# Substitutions in a minibinder against a phage head-tail adaptor

Target, a phage head-tail adaptor or one domain of it: MKIGKMDKRITLLRPIPSEDGYGGFHTDYEEEGKIWAQVIQTNYAEQEAQGTLMNREQLRLKIRPRKDIRRGWQFKLSGEIYEIETVDNTYRDSTTLIVHRYEQGV

Starting design, a 92-residue minibinder: EFEIRIEDERLTRERAFEMARRLVEEYGVRFRGKFRPAKGPGNPTLEITLESREDARAIGGELEAAPAGLSSLARRLARLLNVNPDKVYLIQ

Here is the predicted structure of the unmutated complex.
């Protein structure tokens, strides 16, 4: 295996429930670990999100096979947070992630 | 954002947190919630805010065909909390 193909270090963030002690609840995130990934495709599109024009960056990543990651997990890559929207485990030798983030347009 | 209100006499803080745990663990959703104990003659309430259409869709399936999609969301939440679906109100 060519090590240079998986040359991106990502920090996995697992969603956990959290409470504030006053009846409030919210989704929070816990670091699950750091793994190597290959970015195999990048797509950009402009779209309106939450009333603001935003660029939606979508990535397709390949990682070593694992079955614990689900939609709704996040990861950090180069200081940016990506949300995992799809996890594809159909191949035995890899797991493919479809992820996105929003950034302000212009 | 989608706001959902649940009113049921059997609703407790512990049940609300168990639903929060399941929403996060089973559906991977981002949400905020607030449980309020009974006040006067009223029932306890839980208000839930889902941050995106993607999160709401993960719980209740397709939402673009409202109100059917919203009804599916309400039914799923009622099941998670073991409350009467008629006690689940969607606020938009």
């Amino acid at each position: 295996m060519k090590i240079g193909k998986m040359d991106k270090r990502i920090t996995l963030l697992r969603p956990i429930p959290s409470e504030d002690g006053y009846g409030g609840f919210h989704t929070d995130y816990e670091e699950e670990g750091k793994i190597w990934a290959q970015v195999i495709q990048t797509n950009y599109a402009e779209q309106e999100a939450q009333g603001t024009l935003m660029n939606r960056e979508q990535l397709r990543l390949k990682i070593r096979p694992r079955k614990d990651i689900r939609r709704g997990w996040q990861f950090k890559l180069s200081g940016e947070i990506y949300e995992i929207e799809t996890v594809d485990n159909t191949y035995r030798d890899s797991t493919t992630l479809i992820v996105h983030r929003y950034e302000q347009g212009v | 954002e989608f706001e959902i209100r649940i009113e049921d006499e059997r609703l407790t803080r512990e049940r609300a947190f168990e639903m929060a745990r399941r929403l996060v663990e089973e559906y991977g959703v981002r949400f905020r919630g607030k449980f309020r104990p009974a006040k006067g003659p009223g029932n306890p309430t839980l208000e839930i805010t889902l941050e995106s259409r993607e999160d709401a869709r993960a719980i209740g399936g397709e939402l673009e065909a409202a109100p059917a999609g919203l009804s599916s969301l309400a039914r799923r939440l009622a099941r998670l909390l073991n409350v009467n679906p008629d006690k689940v109100y969607l606020i938009q």

Every structure and binding outcome here is predicted, and none has been measured.

The site centres on an extended stretch of the target from P15 to T27. Binder strand 2 lies along it, with F31, G33 and F35 making backbone hydrogen bonds to target T27, F25 and G23, respectively. Binder helix 1 covers target P15, I16, P17 and F25. To one side, binder D55 forms a salt bridge with target R71, and binder R30 with target E83. Each variant is made from, and compared with, the best design so far, called the working design.

## 1. G61->R

Binder G61, in helix 2, has no persistent contact with the target. With arginine in its place, the modelled interface deteriorates, so glycine stays. R61 finds no target partner either, and the contacts leave the loss unexplained.

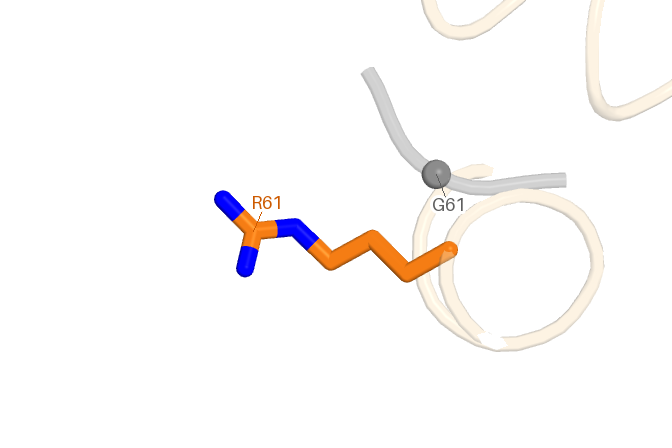
G61->R, with the old residue in gray and the new in orange; target residues, blue in these close-ups, are too distant to appear here. These views use one predicted model apiece and draw its polar contacts as dashes; only those that persist from model to model count as bonds in the text.

## 2. R13->Y

Binder R13, in helix 1, only grazes target E19, G21, Y22, G23 and F25. Tyrosine gives a predicted loss and is not kept.

Y13 hydrogen-bonds to target E19 and rests against E19, G23 and F25. Elsewhere, binder L46 gains contact with target F25 while binder A16 loses it, and binder V24 leaves target T27. The ring may win its local contacts at the cost of shifting the rest of the helix.

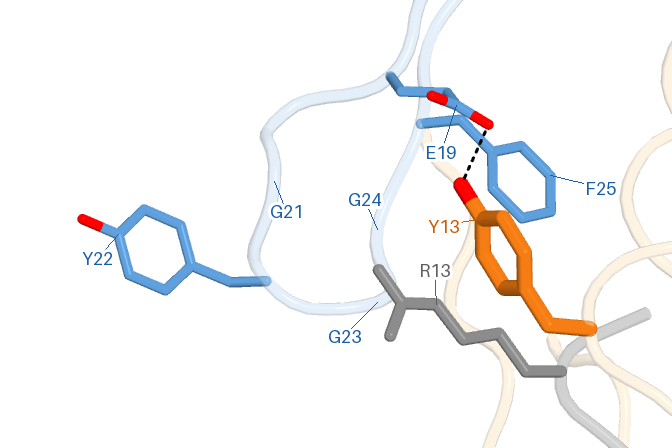
R13->Y beside target E19 and the stretch from G21 to F25.

## 3. F35->W

Binder F35, in strand 2, pairs through its backbone with target G23. The tryptophan variant is about as likely to bind, by the model, and F35 stays.

W35 keeps the hydrogen bond and adds packing against target G23, while binder L46 meets target F25. The extra contact brings no evident benefit, suggesting that this position works mainly through its backbone.

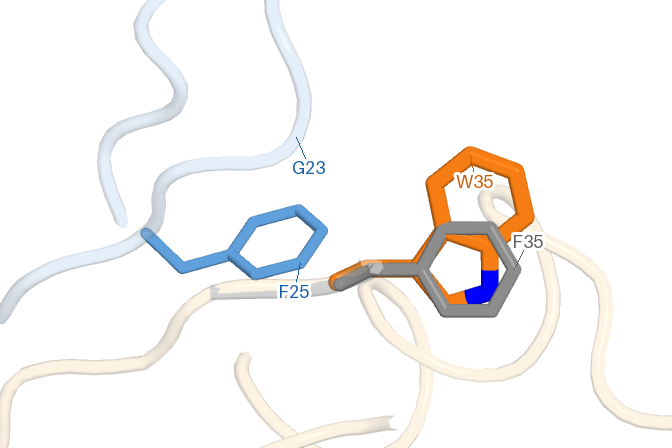
F35->W with target G23 and F25.

## 4. G33->P

Binder G33, in strand 2, shares backbone hydrogen bonding with target F25. Proline brings a large predicted loss and is discarded.

The model can no longer place the binder reliably on the target. Proline lacks an amide hydrogen and restricts the backbone, so it probably disrupts the strand pairing.

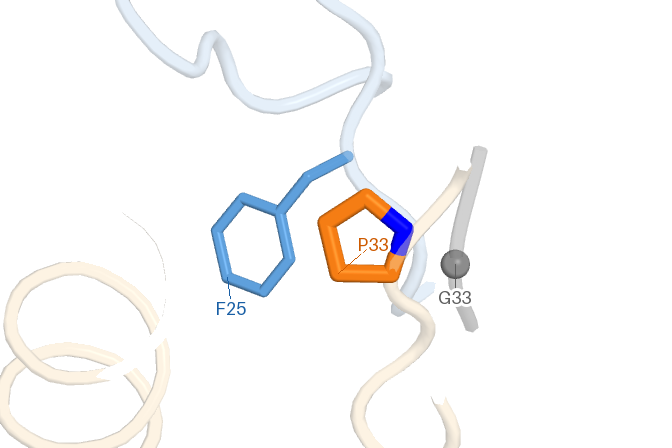
G33->P next to target F25.

## 5. V24->S

Binder V24 projects from helix 1 onto target P15, I16, P17 and T27. With serine, the modelled interface deteriorates sharply, and the working design is unchanged.

No dependable binding arrangement emerges. The target patch is largely nonpolar, and a small hydroxyl-bearing side chain probably leaves it poorly covered while being costly to bury.

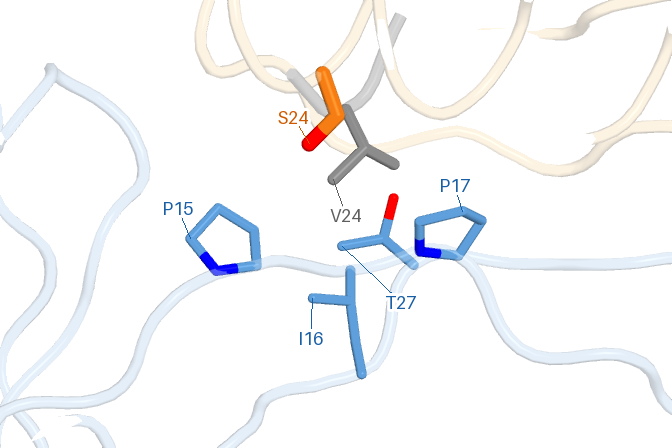
V24->S facing target P15, I16, P17 and T27.

## 6. V29->A

Binder V29, in the loop before strand 2, hydrogen-bonds through its backbone to target T27. Alanine makes the design less likely to bind, by the model, so valine is retained.

The hydrogen bond survives. Binder R30 now touches target T27 and binder L46 touches target F25, but binder V24 loses its contact with T27. Valine may brace the loop in a way that keeps helix 1 seated.

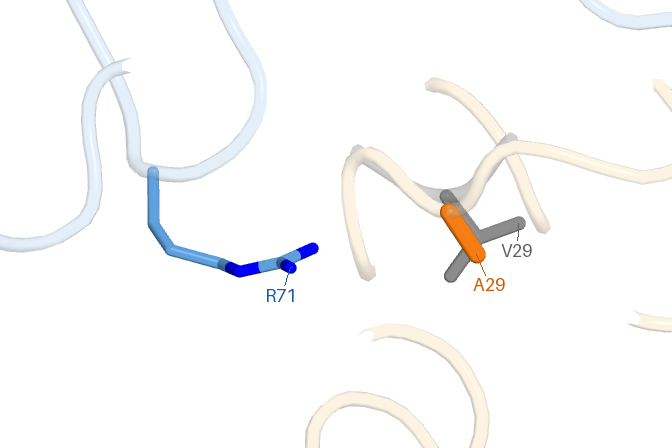
V29->A near target R71.

## 7. R13->E

This substitution reverses the charge of binder R13, which lightly brushes target E19 and its neighbours. The prediction is essentially unchanged, and arginine stays.

E13 sits near the like charge of target E19 at no apparent cost. Charge seems to matter little here, perhaps because arginine and glutamate can both bend toward solvent more easily than a tyrosine ring.

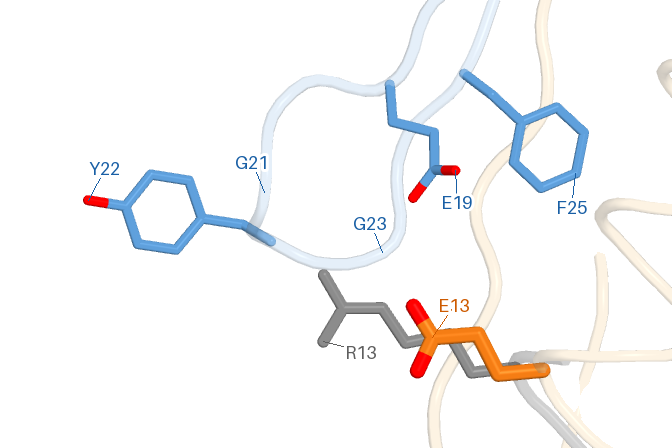
R13->E with target E19, G21, Y22, G23 and F25.

## 8. E1->S, V24->I and L63->P

Binder E1 and L63 are loop residues without lasting target contacts, whereas V24 covers target P15, I16, P17 and T27. The modelled interface improves, and all three substitutions enter the working design.

S1 and P63 remain uninvolved with the target, and I24 meets the same residues as valine did. Its extra carbon may fill the nonpolar patch more fully, which would fit the loss with serine. The substitutions arrive together, however, so none can be credited alone.

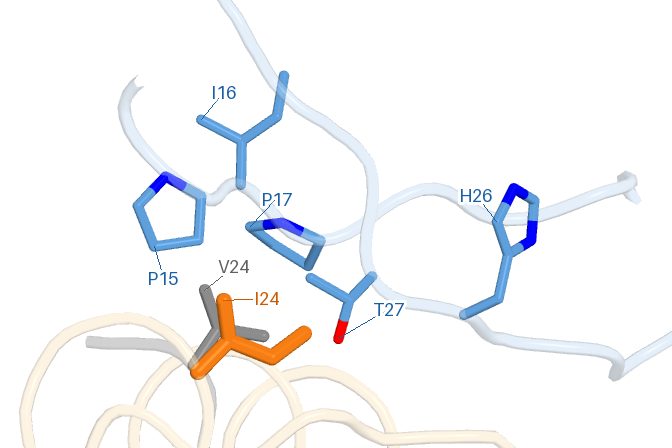
V24->I against target P15, I16, P17, H26 and T27.

## 9. Y27->I

Binder Y27, at the end of helix 1, offers a backbone hydrogen bond to target R71. Isoleucine yields neither a predicted gain nor a loss and is not adopted.

I27 makes only glancing contact with target R71, while binder R13 settles against target G21. Either this hydrogen bond is dispensable or the new contact offsets its absence.

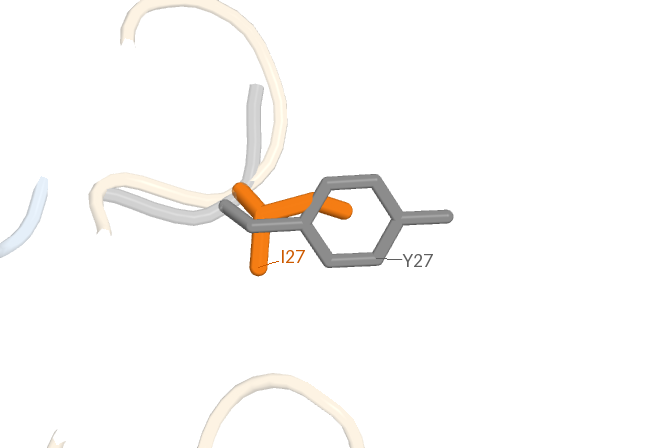
Y27->I, with no target residue near enough to draw.

## 10. E25->D

In the working design, binder E25 of helix 1 leans on target P17. Shortening it to aspartate produces a predicted loss, so glutamate remains.

D25 no longer reaches target P17 and only skims target R70. Since the charge is the same, the likely cause is aspartate's shorter reach or its weaker tendency to form a helix.

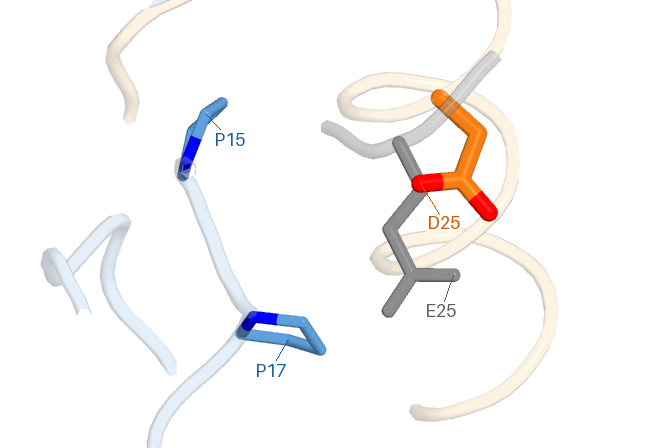
E25->D beside target P15 and P17.

## 11. Y27->F

This variant removes the hydroxyl from binder Y27, whose backbone bonds to target R71. The modelled interface holds level, and tyrosine stays.

F27 preserves the hydrogen bond, although binder E25 loses touch with target P17. Together with the isoleucine variant, this suggests that neither the hydroxyl nor the ring is essential.

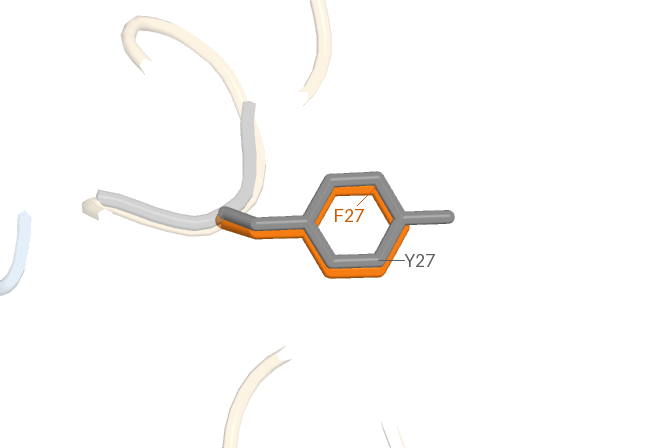
Y27->F, with no target residue within drawing range.

## 12. R32->K

Binder R32, in strand 2, has marginal contact with target F25 and H26. By the model, lysine leaves the design about as likely to bind, and it is not carried forward.

K32 brushes the same residues. One long, positively charged side chain apparently serves as well as the other.

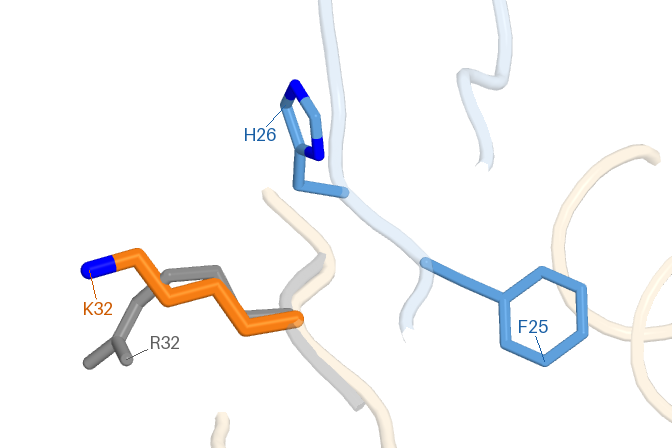
R32->K alongside target F25 and H26.

## 13. G33->N

Asparagine replaces binder G33, the backbone partner of target F25. There is no clear predicted change, and the working design keeps glycine.

N33 maintains the pairing, adds hydrogen bonding to the backbone of target F25 and lies against that residue. Binder A20 gains contact with F25 as binder A16 loses it, and binder F17 parts from target E19. A side chain can evidently fit here, which points to proline's backbone chemistry as the cause of the earlier loss.

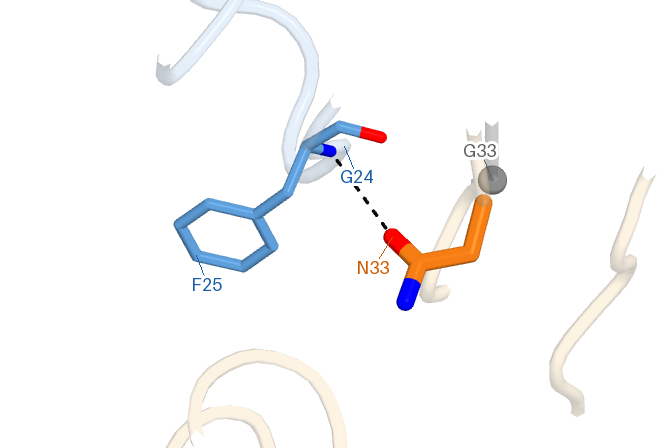
G33->N with target G24 and F25.

## 14. I24->S

Binder I24 sits against target P15, I16, P17 and T27. The serine variant is far less likely to bind, by the model, and isoleucine is kept.

Once again, the prediction settles on no trustworthy complex. The same result in two backgrounds supports the inference that this patch needs a substantial hydrophobic side chain.

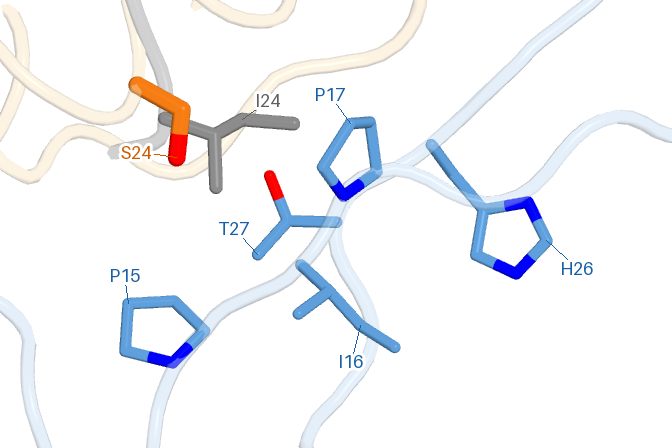
I24->S facing target P15, I16, P17, H26 and T27.

## 15. E26->R

Binder E26, in helix 1, is just within reach of target R70. Arginine gives a predicted gain and joins the working design.

R26 also makes only faint contact with target R70. Binder A20 gains packing against target F25, and binder E25 releases target P17. Direct charge pairing cannot explain the result, since a positive residue now lies near another. An effect on the helix itself is possible, but the contacts do not establish one.

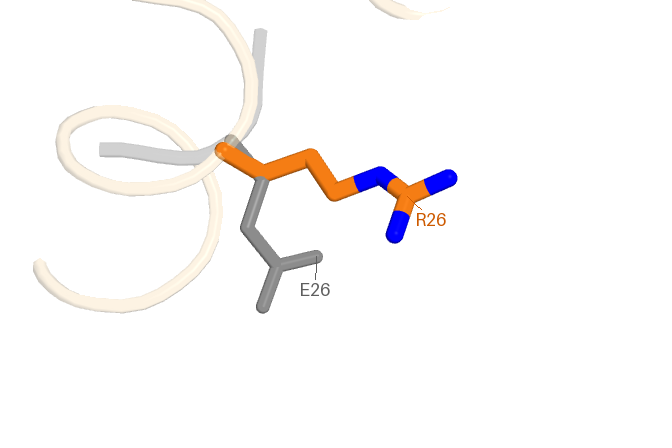
E26->R, with no target residue close enough to show.

## 16. E7->P, G33->A and D55->E

Binder E7, in strand 1, has no regular target contact. Binder G33 pairs with target F25, and binder D55, in helix 2, forms a salt bridge with target R71. The modelled interface deteriorates greatly, and all three substitutions are dropped.

P7 stays clear of the target, and A33 keeps the pairing while touching target F25. E55 retains the salt bridge but lies near negatively charged target E83. Binder F31 and R32 lose their packing against target F25 and H26, respectively. Proline could distort strand 1, or the longer acid could be poorly placed. The tolerance of asparagine makes simple crowding by A33 less plausible, but no single cause is isolated.

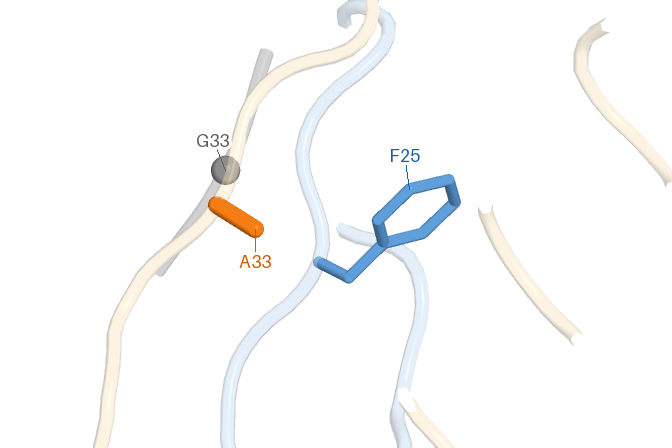
G33->A next to target F25.

## 17. F31->M

Binder F31, in strand 2, presses against target F25 and hydrogen-bonds through its backbone to target T27. With methionine the design is more likely to bind, by the model, and the substitution is carried forward.

M31 keeps the hydrogen bonds but gives up the packing against target F25, and binder R32 loses its packing against target H26. These losses do not account for a gain. Possibly the slimmer, flexible side chain fits more easily between the binder's helix and strand.

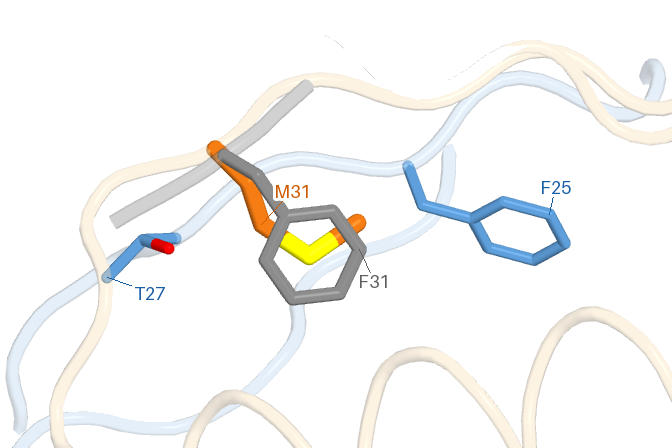
F31->M with target F25 and T27.

## 18. A20->L

Binder A20, in helix 1, nestles against target F25. Leucine results in a predicted loss, so alanine stays.

L20 still touches target F25, but binder L46, in strand 3, no longer does. The larger side chain probably crowds a space that several binder residues share.

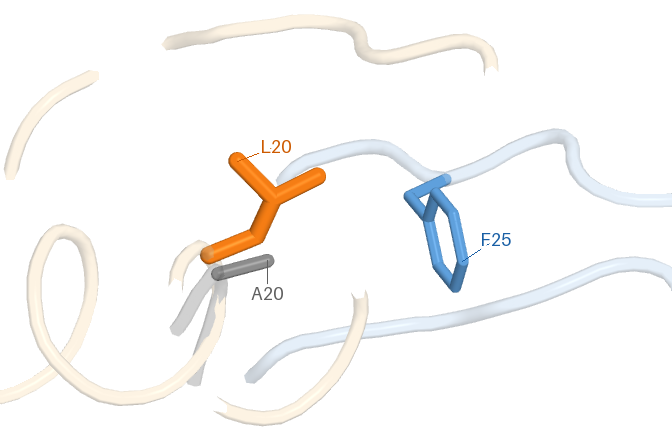
A20->L against target F25.

## The resulting design

The best design overall is variant 17, which carries E1->S, V24->I, E26->R, F31->M and L63->P. It shows a large predicted gain over the start, and its interface is modelled with confidence.

Final sequence: SFEIRIEDERLTRERAFEMARRLIERYGVRMRGKFRPAKGPGNPTLEITLESREDARAIGGEPEAAPAGLSSLARRLARLLNVNPDKVYLIQ

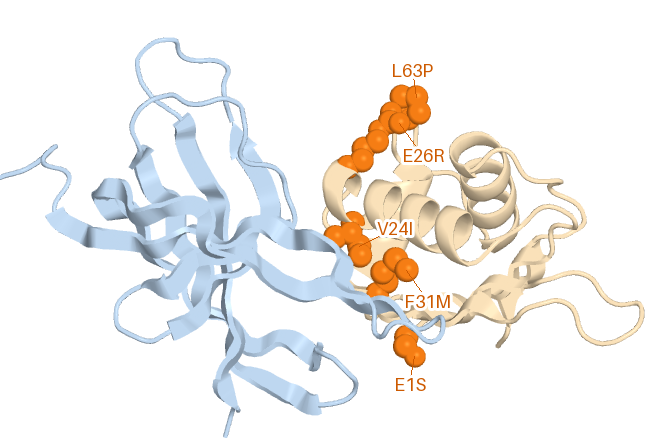
The final complex, with the target in pale blue, the binder in pale orange and the side chains that differ from the start as orange spheres.

## What this target wants from a binder

The predictions favor a strand that pairs with target G23, F25 and T27 through the backbones of binder positions 35, 33 and 31. Side chains there have some freedom: tryptophan is tolerated at 35 and asparagine at 33, while methionine is preferred to phenylalanine at 31.

On the adjoining helix, they favor a branched hydrophobic residue, isoleucine or valine, at binder position 24 to cover target P15, I16, P17 and T27. In the final model, binder A16, F17, A20 and L46 surround target F25, with a small residue preferred at 20. Glutamate at binder position 25, arginine at 26 and valine at 29 each fare better than the alternative tried. The salt bridges from binder R30 to target E83 and from binder D55 to target R71 persist, although neither is tested alone.

The clearest things to avoid, by the model, are serine at binder position 24 and proline at 33, along with the combination of E7->P, G33->A and D55->E. Tyrosine at 13, leucine at 20 and arginine at 61 are also disfavored. Overall, the predictions favor intact strand pairing and a closely fitted hydrophobic helix face over added bulk.